Minibinder design notes: NifX-family protein from Negativicutes

The target is a predicted Fe-Mo cluster-binding protein of the NifX family, from Negativicutes.

Target sequence: MSYKVAISSTDGKVVNQHFGHTEKFLIVQVDEKKEYRFLEDRSIESPCNAGGHDEWALEKAVLAVSDCRYVLCAQIGGGAGRVLEIHGIQAITIRDFIENAMKKIIAYDAKQNKLKVKAEPVL

Starting design, the first baseline: QNEKEKELEEDTINFLQDLALFLRILKEYLKTKKGEKVKHPFDDKSFSIVKKNFIKMFSEFLKKLISQ

Folding the sequences together gives this model.
């Protein structure tokens, strides 16, 4: 089956935003052939924009990406990372052009599937 | 080392990584302005957006540094 990736980006070219300061997620779908395509932008109010941690803002951000397998961001706090993990969403910190980041995530996801099927002692 | 020193070290590493990405973007932007072929072209509008984001991150890092 295909899966979705949410990307914290200001401009749709780079992974350059901290999760807590993200105002827009770029949503990308990876198909069974390990190719990806843009689906949509999802706008939210930044979780930390008010100068403090707003539990409402964090919950809204998590809901906005609740259908995604991964969230790519430049940085994420431990608390937000735990909330994503509880919802079955893996946060990955990466600072790169989106094209490069997606190649890395696709390879990472494929490697995780191999580990599920086969135990590797070097792991 | 105490917890304050570990937090400052982590914040510094994060900032240096943000800076490294911004410098890669700046390089693509300058090449774009010269008319060179680049993998990731940045026009003035898109560069302004990433510059504003970096300035925000830099300001936040400076605040943490000063509060030490």
């Amino acid at each position: 089956m295909s899966y979705k990736v949410a990307i914290s980006s200001t401009d749709g070219k780079v992974v350059n935003q901290h999760f807590g300061h993200t105002e827009k997620f770029l949503i990308v779908q990876v198909d069974e052939k390990k190719e990806y395509r843009f689906l949509e932008d999802r706008s939210i109010e930044s979780p930390c924009n008010a100068g403090g941690h707003d539990e409402w803002a964090l919950e809204k951000a998590v809901l906005a990406v609740s259908d995604c397998r991964y969230v790519l961001c430049a940085q994420i706090g431990g608390g937000a990372g735990r909330v994503l993990e509880i919802h079955g969403i893996q946060a990955i910190t990466i600072r790169d052009f989106i094209e490069n980041a997606m190649k890395k995530i696709i390879a990472y996801d494929a490697k995780q599937n191999k580990l599920k099927v086969k135990a590797e002692p070097v792991l | 080392q105490n917890e304050k020193e570990k937090e400052l070290e982590e914040d510094t590493i994060n900032f240096l990584q943000d800076l490294a990405l911004f410098l890669r973007i700046l390089k693509e932007y300058l090449k774009t302005k010269k008319g060179e072929k680049v993998k990731h072209p940045f026009d003035d509008k898109s560069f302004s957006i990433v510059k504003k984001n970096f300035i925000k991150m830099f300001s936040e890092f400076l605040k943490k540094l000063i509060s030490q």

Structures and outcomes on this page are all computed; no experiment stands behind any of them.

1. The first design carried Q17L/I49K. Q17, on the binder's helix 1, hydrogen-bonded to target R95 and packed against it. I49, on helix 2, lay against target T10. The design came out ahead of the baseline in the prediction, and both swaps were carried forward. L17 kept its packing on R95 but gave up the hydrogen bond, while K49 still touched T10. Nearby, F42 now reached V14, K56 reached H21 and E60 hydrogen-bonded to H21, though V50 lost D11. Lysine probably suits position 49 better than a greasy isoleucine because the target offers polar T10 and acidic D11 there. The two swaps were not separated.

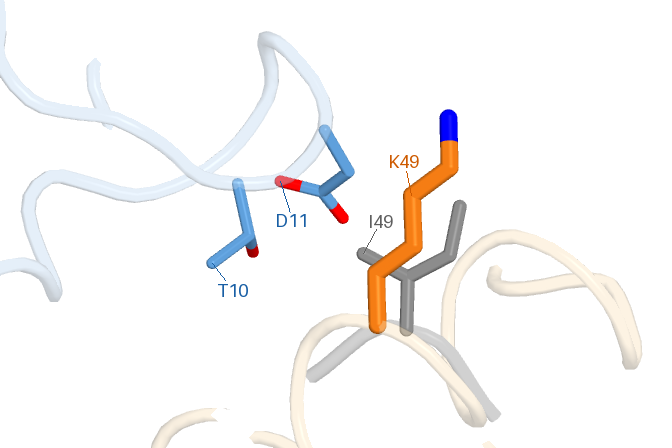
Close-up of I49K near target residues T10 and D11, with the old side chain in gray, the new one in orange and the target's residues in blue. Each close-up shows one of several predicted models, with close polar atoms joined by dashes; the text follows the consensus of the predictions, so the two can differ.

2. Next came F42M/N53S on the new baseline. F42, in the loop between the binder's helices, packed on target K13, V14 and F97. N53, on helix 2, packed on T10 and used its side chain to hydrogen-bond to the backbone of N16. Predicted binding was level with the baseline, which stayed as it was. M42 held on to K13 only, and S53 hydrogen-bonded to Q17 instead. K49 picked up D11, but R24 lost F97, and K56 and E60 both lost H21. The new contacts may have offset the lost ones, though the model cannot say which swap did what.

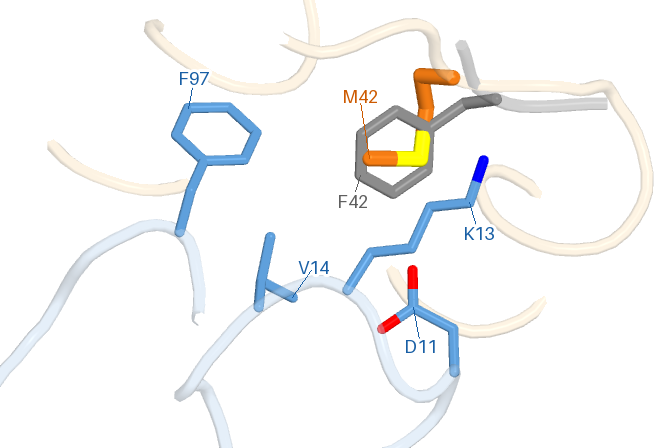
Close-up of F42M near target residues D11, K13, V14 and F97.

3. This design paired P41L with M57H. P41 sits in the loop, where its backbone hydrogen-bonded to target K13. M57, on helix 2, packed on H18. The modelled interface deteriorated sharply, and the baseline stood. The model did not settle on a pose it could trust, so there are no new contacts to read. Nothing here shows which swap was responsible, or whether both were.

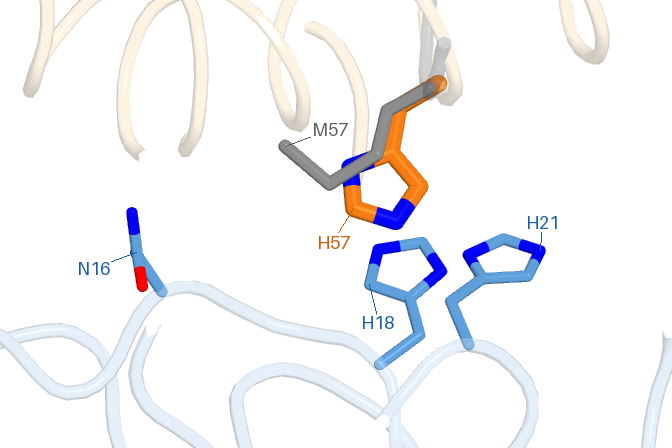
Close-up of M57H near target residues N16, H18 and H21, with the variant laid onto the earlier design's pose.

4. R24N/P41E was tried next. R24, on helix 1, formed a salt bridge with target D96 and packed on F97, while P41 offered its backbone to K13. By the model, this design was less likely to bind than the baseline, so neither swap was kept. N24 had no lasting contact with the target. E41 kept the backbone hydrogen bond to K13, and the binder's K39 no longer sat close to the like-charged K103. The likeliest reason for the drop is that asparagine, being short and uncharged, could not replace arginine's pairing with D96.

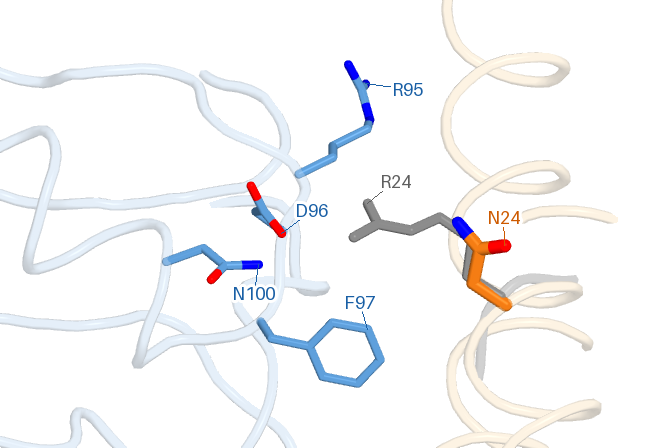
Close-up of R24N near target residues R95, D96, F97 and N100.

5. P41I/F42G/K56A changed two neighbouring loop residues and one on helix 2. P41 gave a backbone hydrogen bond to K13, F42 packed on K13, V14 and F97, and K56 packed on H21. The design fell behind in the prediction, and the baseline was unchanged. I41 packed on K13 but its backbone bond was gone, although H40 made one to K13 in its place. K49 also gained D11. Neither G42 nor A56 held any target residue. Glycine has no side chain to cover F97, which may explain part of the loss.

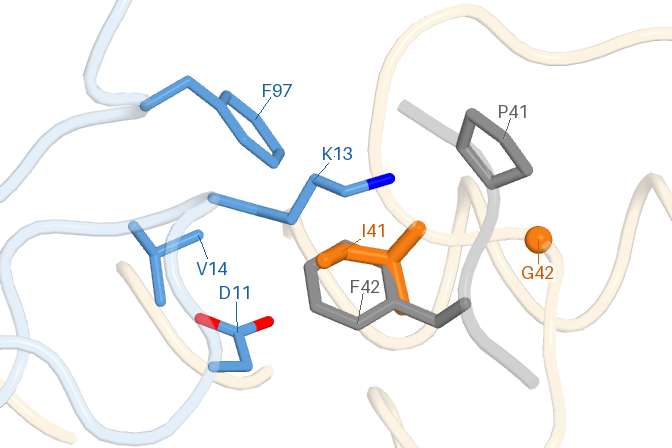
Close-up of P41I and F42G near target residues D11, K13, V14 and F97.

6. L21Q/R24Y altered two helix 1 positions. L21 packed on target N16, R95 and D96; R24 paired with D96 and lay against F97. Predicted binding was weaker, and the baseline held. Q21 gained a side-chain hydrogen bond to the backbone of V15 and still touched N16 and R95, but not D96. Y24 kept F97 and lost the salt bridge, since tyrosine carries no positive charge to offer D96. The binder's I25 and E28 also came away from F97, and K39 moved away from K103. One new hydrogen bond apparently did not make up for all this.

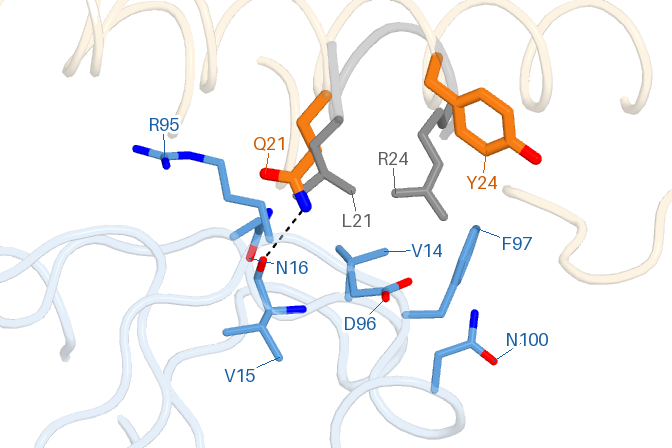
Close-up of L21Q and R24Y near target residues V14, V15, N16, R95, D96, F97 and N100.

7. In L21D/N53Q/K56Y, one swap fell on helix 1 and two on helix 2. L21 packed on N16, R95 and D96, N53 packed on T10 and hydrogen-bonded to the backbone of N16, and K56 packed on H21. The modelled interface was far worse than the baseline's, which was kept. No dependable pose emerged, so the new side chains cannot be placed. Aspartate gives up leucine's greasy surface at position 21, a plausible contributor, but the three swaps cannot be told apart.

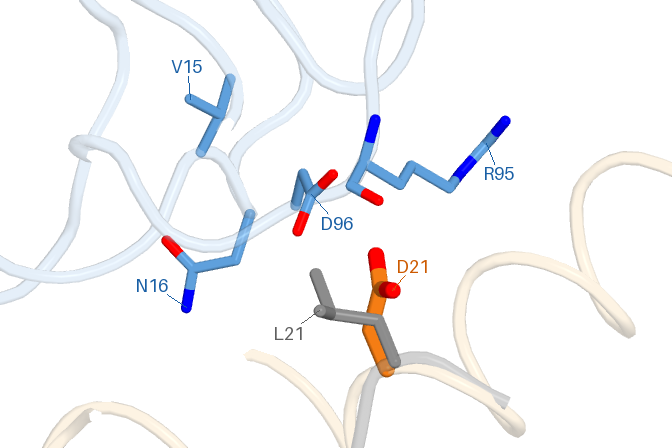
Close-up of L21D near target residues V15, N16, R95 and D96, with the variant laid onto the earlier design's pose.

8. H40R/P41Q/N53Q touched the loop twice and helix 2 once. H40 packed on target F97, P41 gave its backbone hydrogen bond to K13, and N53 packed on T10 and bonded to the backbone of N16. This design, too, was much less likely to bind, by the model, and the baseline remained. Again the pose was too uncertain to give contacts. Glutamine is longer than asparagine and may not fit where N53 sat, but that is only a guess with two loop swaps alongside.

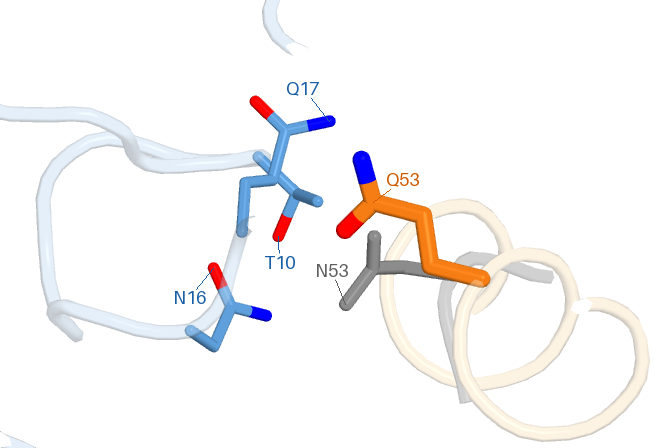
Close-up of N53Q near target residues T10, N16 and Q17, with the variant laid onto the earlier design's pose.

9. I25V/K56R/M57H combined a helix 1 swap with two on helix 2. I25 packed on target V14 and F97, K56 on H21, and M57 on H18. Here the modelled interface improved, and all three swaps joined the baseline. V25 kept F97 but not V14, and R56 stayed on H21. H57 packed on H18 and also hydrogen-bonded to it, something methionine's greasy side chain is poorly suited to do. Elsewhere L21 gained V14, V50 regained D11 and N53 added packing on N16, while F42 lost V14. M57H had also been in the failed third design, so it is not ruinous in itself, but its share of this gain is unknown.

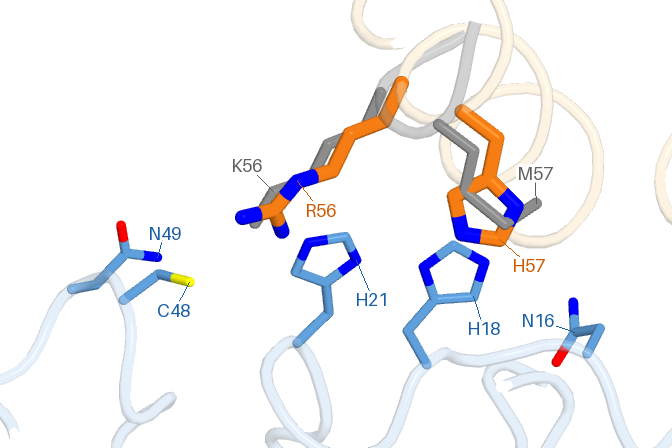
Close-up of M57H and K56R near target residues N16, H18, H21, C48 and N49.

10. E7K/E28Y/K51A was built on the updated baseline. E7 on helix 1 and K51 on helix 2 had no lasting contact with the target, and E28, on helix 1, packed on F97. The prediction put the design on a par with the baseline, so nothing was carried forward. K7 and A51 still touched nothing steadily, and Y28 packed on F97 as glutamate had. An aromatic ring was expected to suit F97, yet it brought no visible gain.

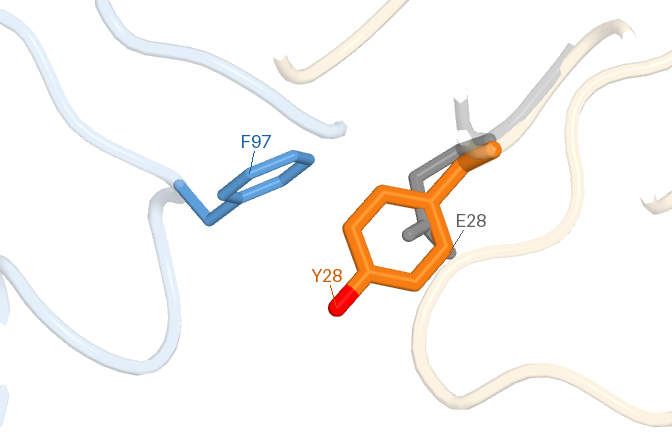
Close-up of E28Y near target residue F97.

11. E9I/K27S/K51A changed two helix 1 residues and one on helix 2, none of them in steady contact with the target. Predicted binding hardly moved, and the baseline stayed. The new side chains were equally idle. E28 lost its packing on F97, apparently at little cost. Swaps that face away from the target would be expected to matter little to the interface, and these fit that picture.

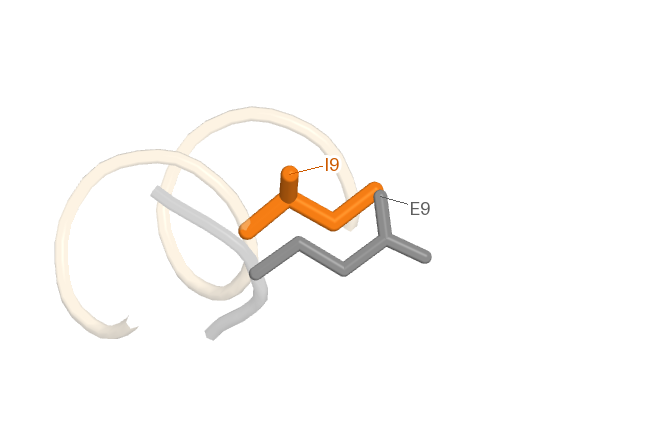
Close-up of E9I, with no target residue close enough to be drawn.

12. L17V/D18S/R24E all fell on helix 1. L17 packed on target R95, D18 formed a salt bridge with R95, and R24 formed one with D96 while also packing on F97. The design dropped far behind in the prediction, leaving the baseline in place. There was no reliable pose to examine. Charge offers a likely reason: serine cannot pair with R95, and glutamate would set a negative charge against D96.

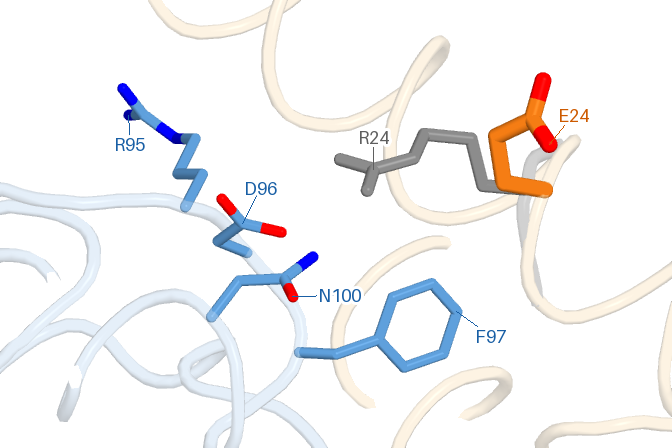
Close-up of R24E near target residues R95, D96, F97 and N100, with the variant laid onto the earlier design's pose.

13. L21N/K39H/H57K spanned helix 1, the loop and helix 2. L21 packed on V14, N16, R95 and D96, K39 sat near the like charge of K103, and H57 packed on and hydrogen-bonded to H18. Predicted binding was much weaker, and the baseline was retained. The model gave no pose firm enough to interpret. Asparagine is smaller and more polar than leucine, so lost greasy packing at position 21 may have contributed.

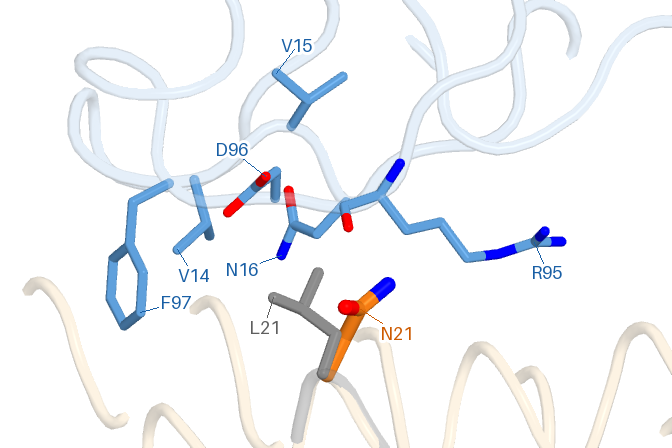
Close-up of L21N near target residues V14, V15, N16, R95, D96 and F97, with the variant laid onto the earlier design's pose.

14. K39M/P41A/E60Q brought two loop swaps and one near the end of helix 2. K39 lay close to K103, P41 gave its backbone hydrogen bond to K13, and E60 hydrogen-bonded to H21. The modelled interface became far worse, and the baseline stood. Removing K39's charge might have been expected to ease repulsion with K103, so the earlier contacts do not explain the result, and without a credible pose there are no new ones to consult.

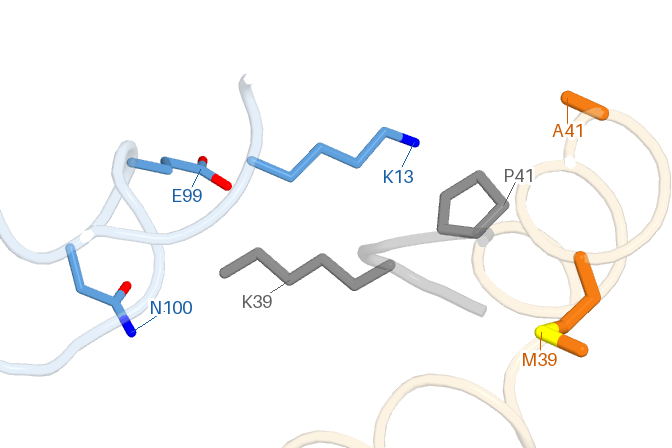
Close-up of K39M and P41A near target residues K13, E99 and N100, with the variant laid onto the earlier design's pose.

15. N14T/L21K/E60R followed. On helix 1, N14 packed on target Q75 and L21 on V14, N16, R95 and D96; on helix 2, E60 hydrogen-bonded to H21. By the model, the design was far less likely to bind, and no swap was kept. The pose was again untrustworthy. Lysine at 21 replaces a greasy side chain with a charged one beside R95, which carries the same charge, a probable but unisolated cause.

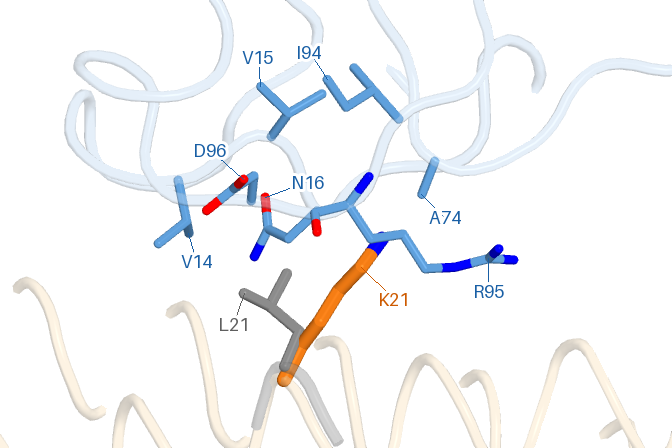
Close-up of L21K near target residues V14, V15, N16, A74, I94, R95 and D96, with the variant laid onto the earlier design's pose.

16. K39L/K49E/R56K changed one loop residue and two on helix 2. K39 sat near K103, K49 packed on T10, and R56 packed on H21. The design came out far behind the baseline, which stayed unchanged. This time the contacts could be read: L39 touched nothing steadily, E49 still packed on T10, K56 still packed on H21, and E60 lost its hydrogen bond to H21. Glutamate at 49 puts a negative charge near D11, a likely source of trouble.

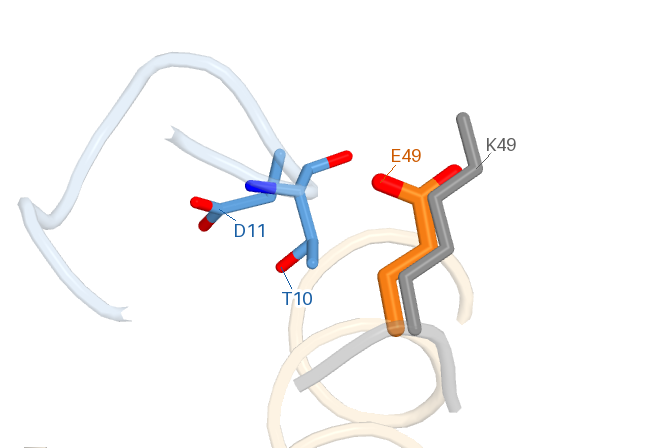
Close-up of K49E near target residues T10 and D11.

The best design overall was the ninth, which carried Q17L/I25V/I49K/K56R/M57H relative to the start. Its predicted interface was far better than the starting design's.

Final sequence: QNEKEKELEEDTINFLLDLALFLRVLKEYLKTKKGEKVKHPFDDKSFSKVKKNFIRHFSEFLKKLISQ

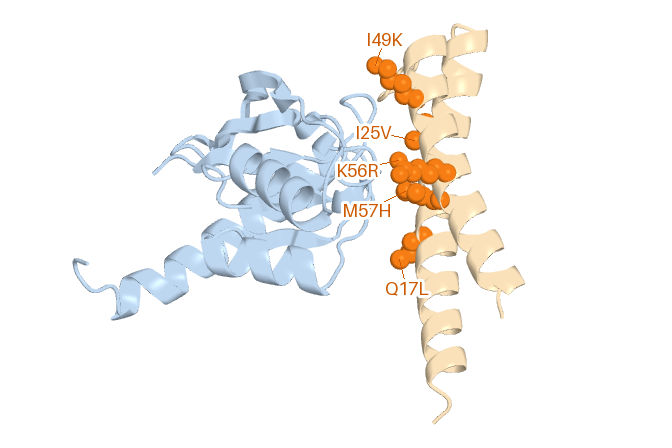
The whole final complex, with the target in pale blue, the binder in pale orange and the side chains that differ from the start as orange spheres.

What this target wants from a binder, as far as the predictions go, is a mostly greasy helix 1 with well-placed charges. Position 21 favors leucine against V14, N16, R95 and D96: glutamine, aspartate, asparagine and lysine all appeared in losing designs. Position 24 favors arginine, which pairs with D96 and covers F97; asparagine, tyrosine and glutamate all lost in company. D18 pairs with R95 and is best left acidic, though it was tested only once. Leucine at 17 and valine at 25 came in with winning sets, while valine at 17 was in a losing one.

In the loop, P41 is best left alone. Five different replacements all sat in losing designs, even though glutamate kept the backbone bond to K13. At 42, a sizeable greasy side chain is favored: methionine held level, and glycine was part of a loss. K39 is a puzzle, because every replacement lost despite its closeness to K103.

On helix 2, the predictions favor lysine at 49, near T10 and D11, and advise against an acid there. Asparagine at 53 is a sound choice, with serine tolerated and glutamine in two heavy losses. Arginine at 56 and histidine at 57 suit the histidines H21 and H18, and E60 is worth keeping for H21. Positions 7, 9, 27 and 51 appear free to vary.

No swap was ever tested alone, so each of these preferences is a lead, not a settled rule.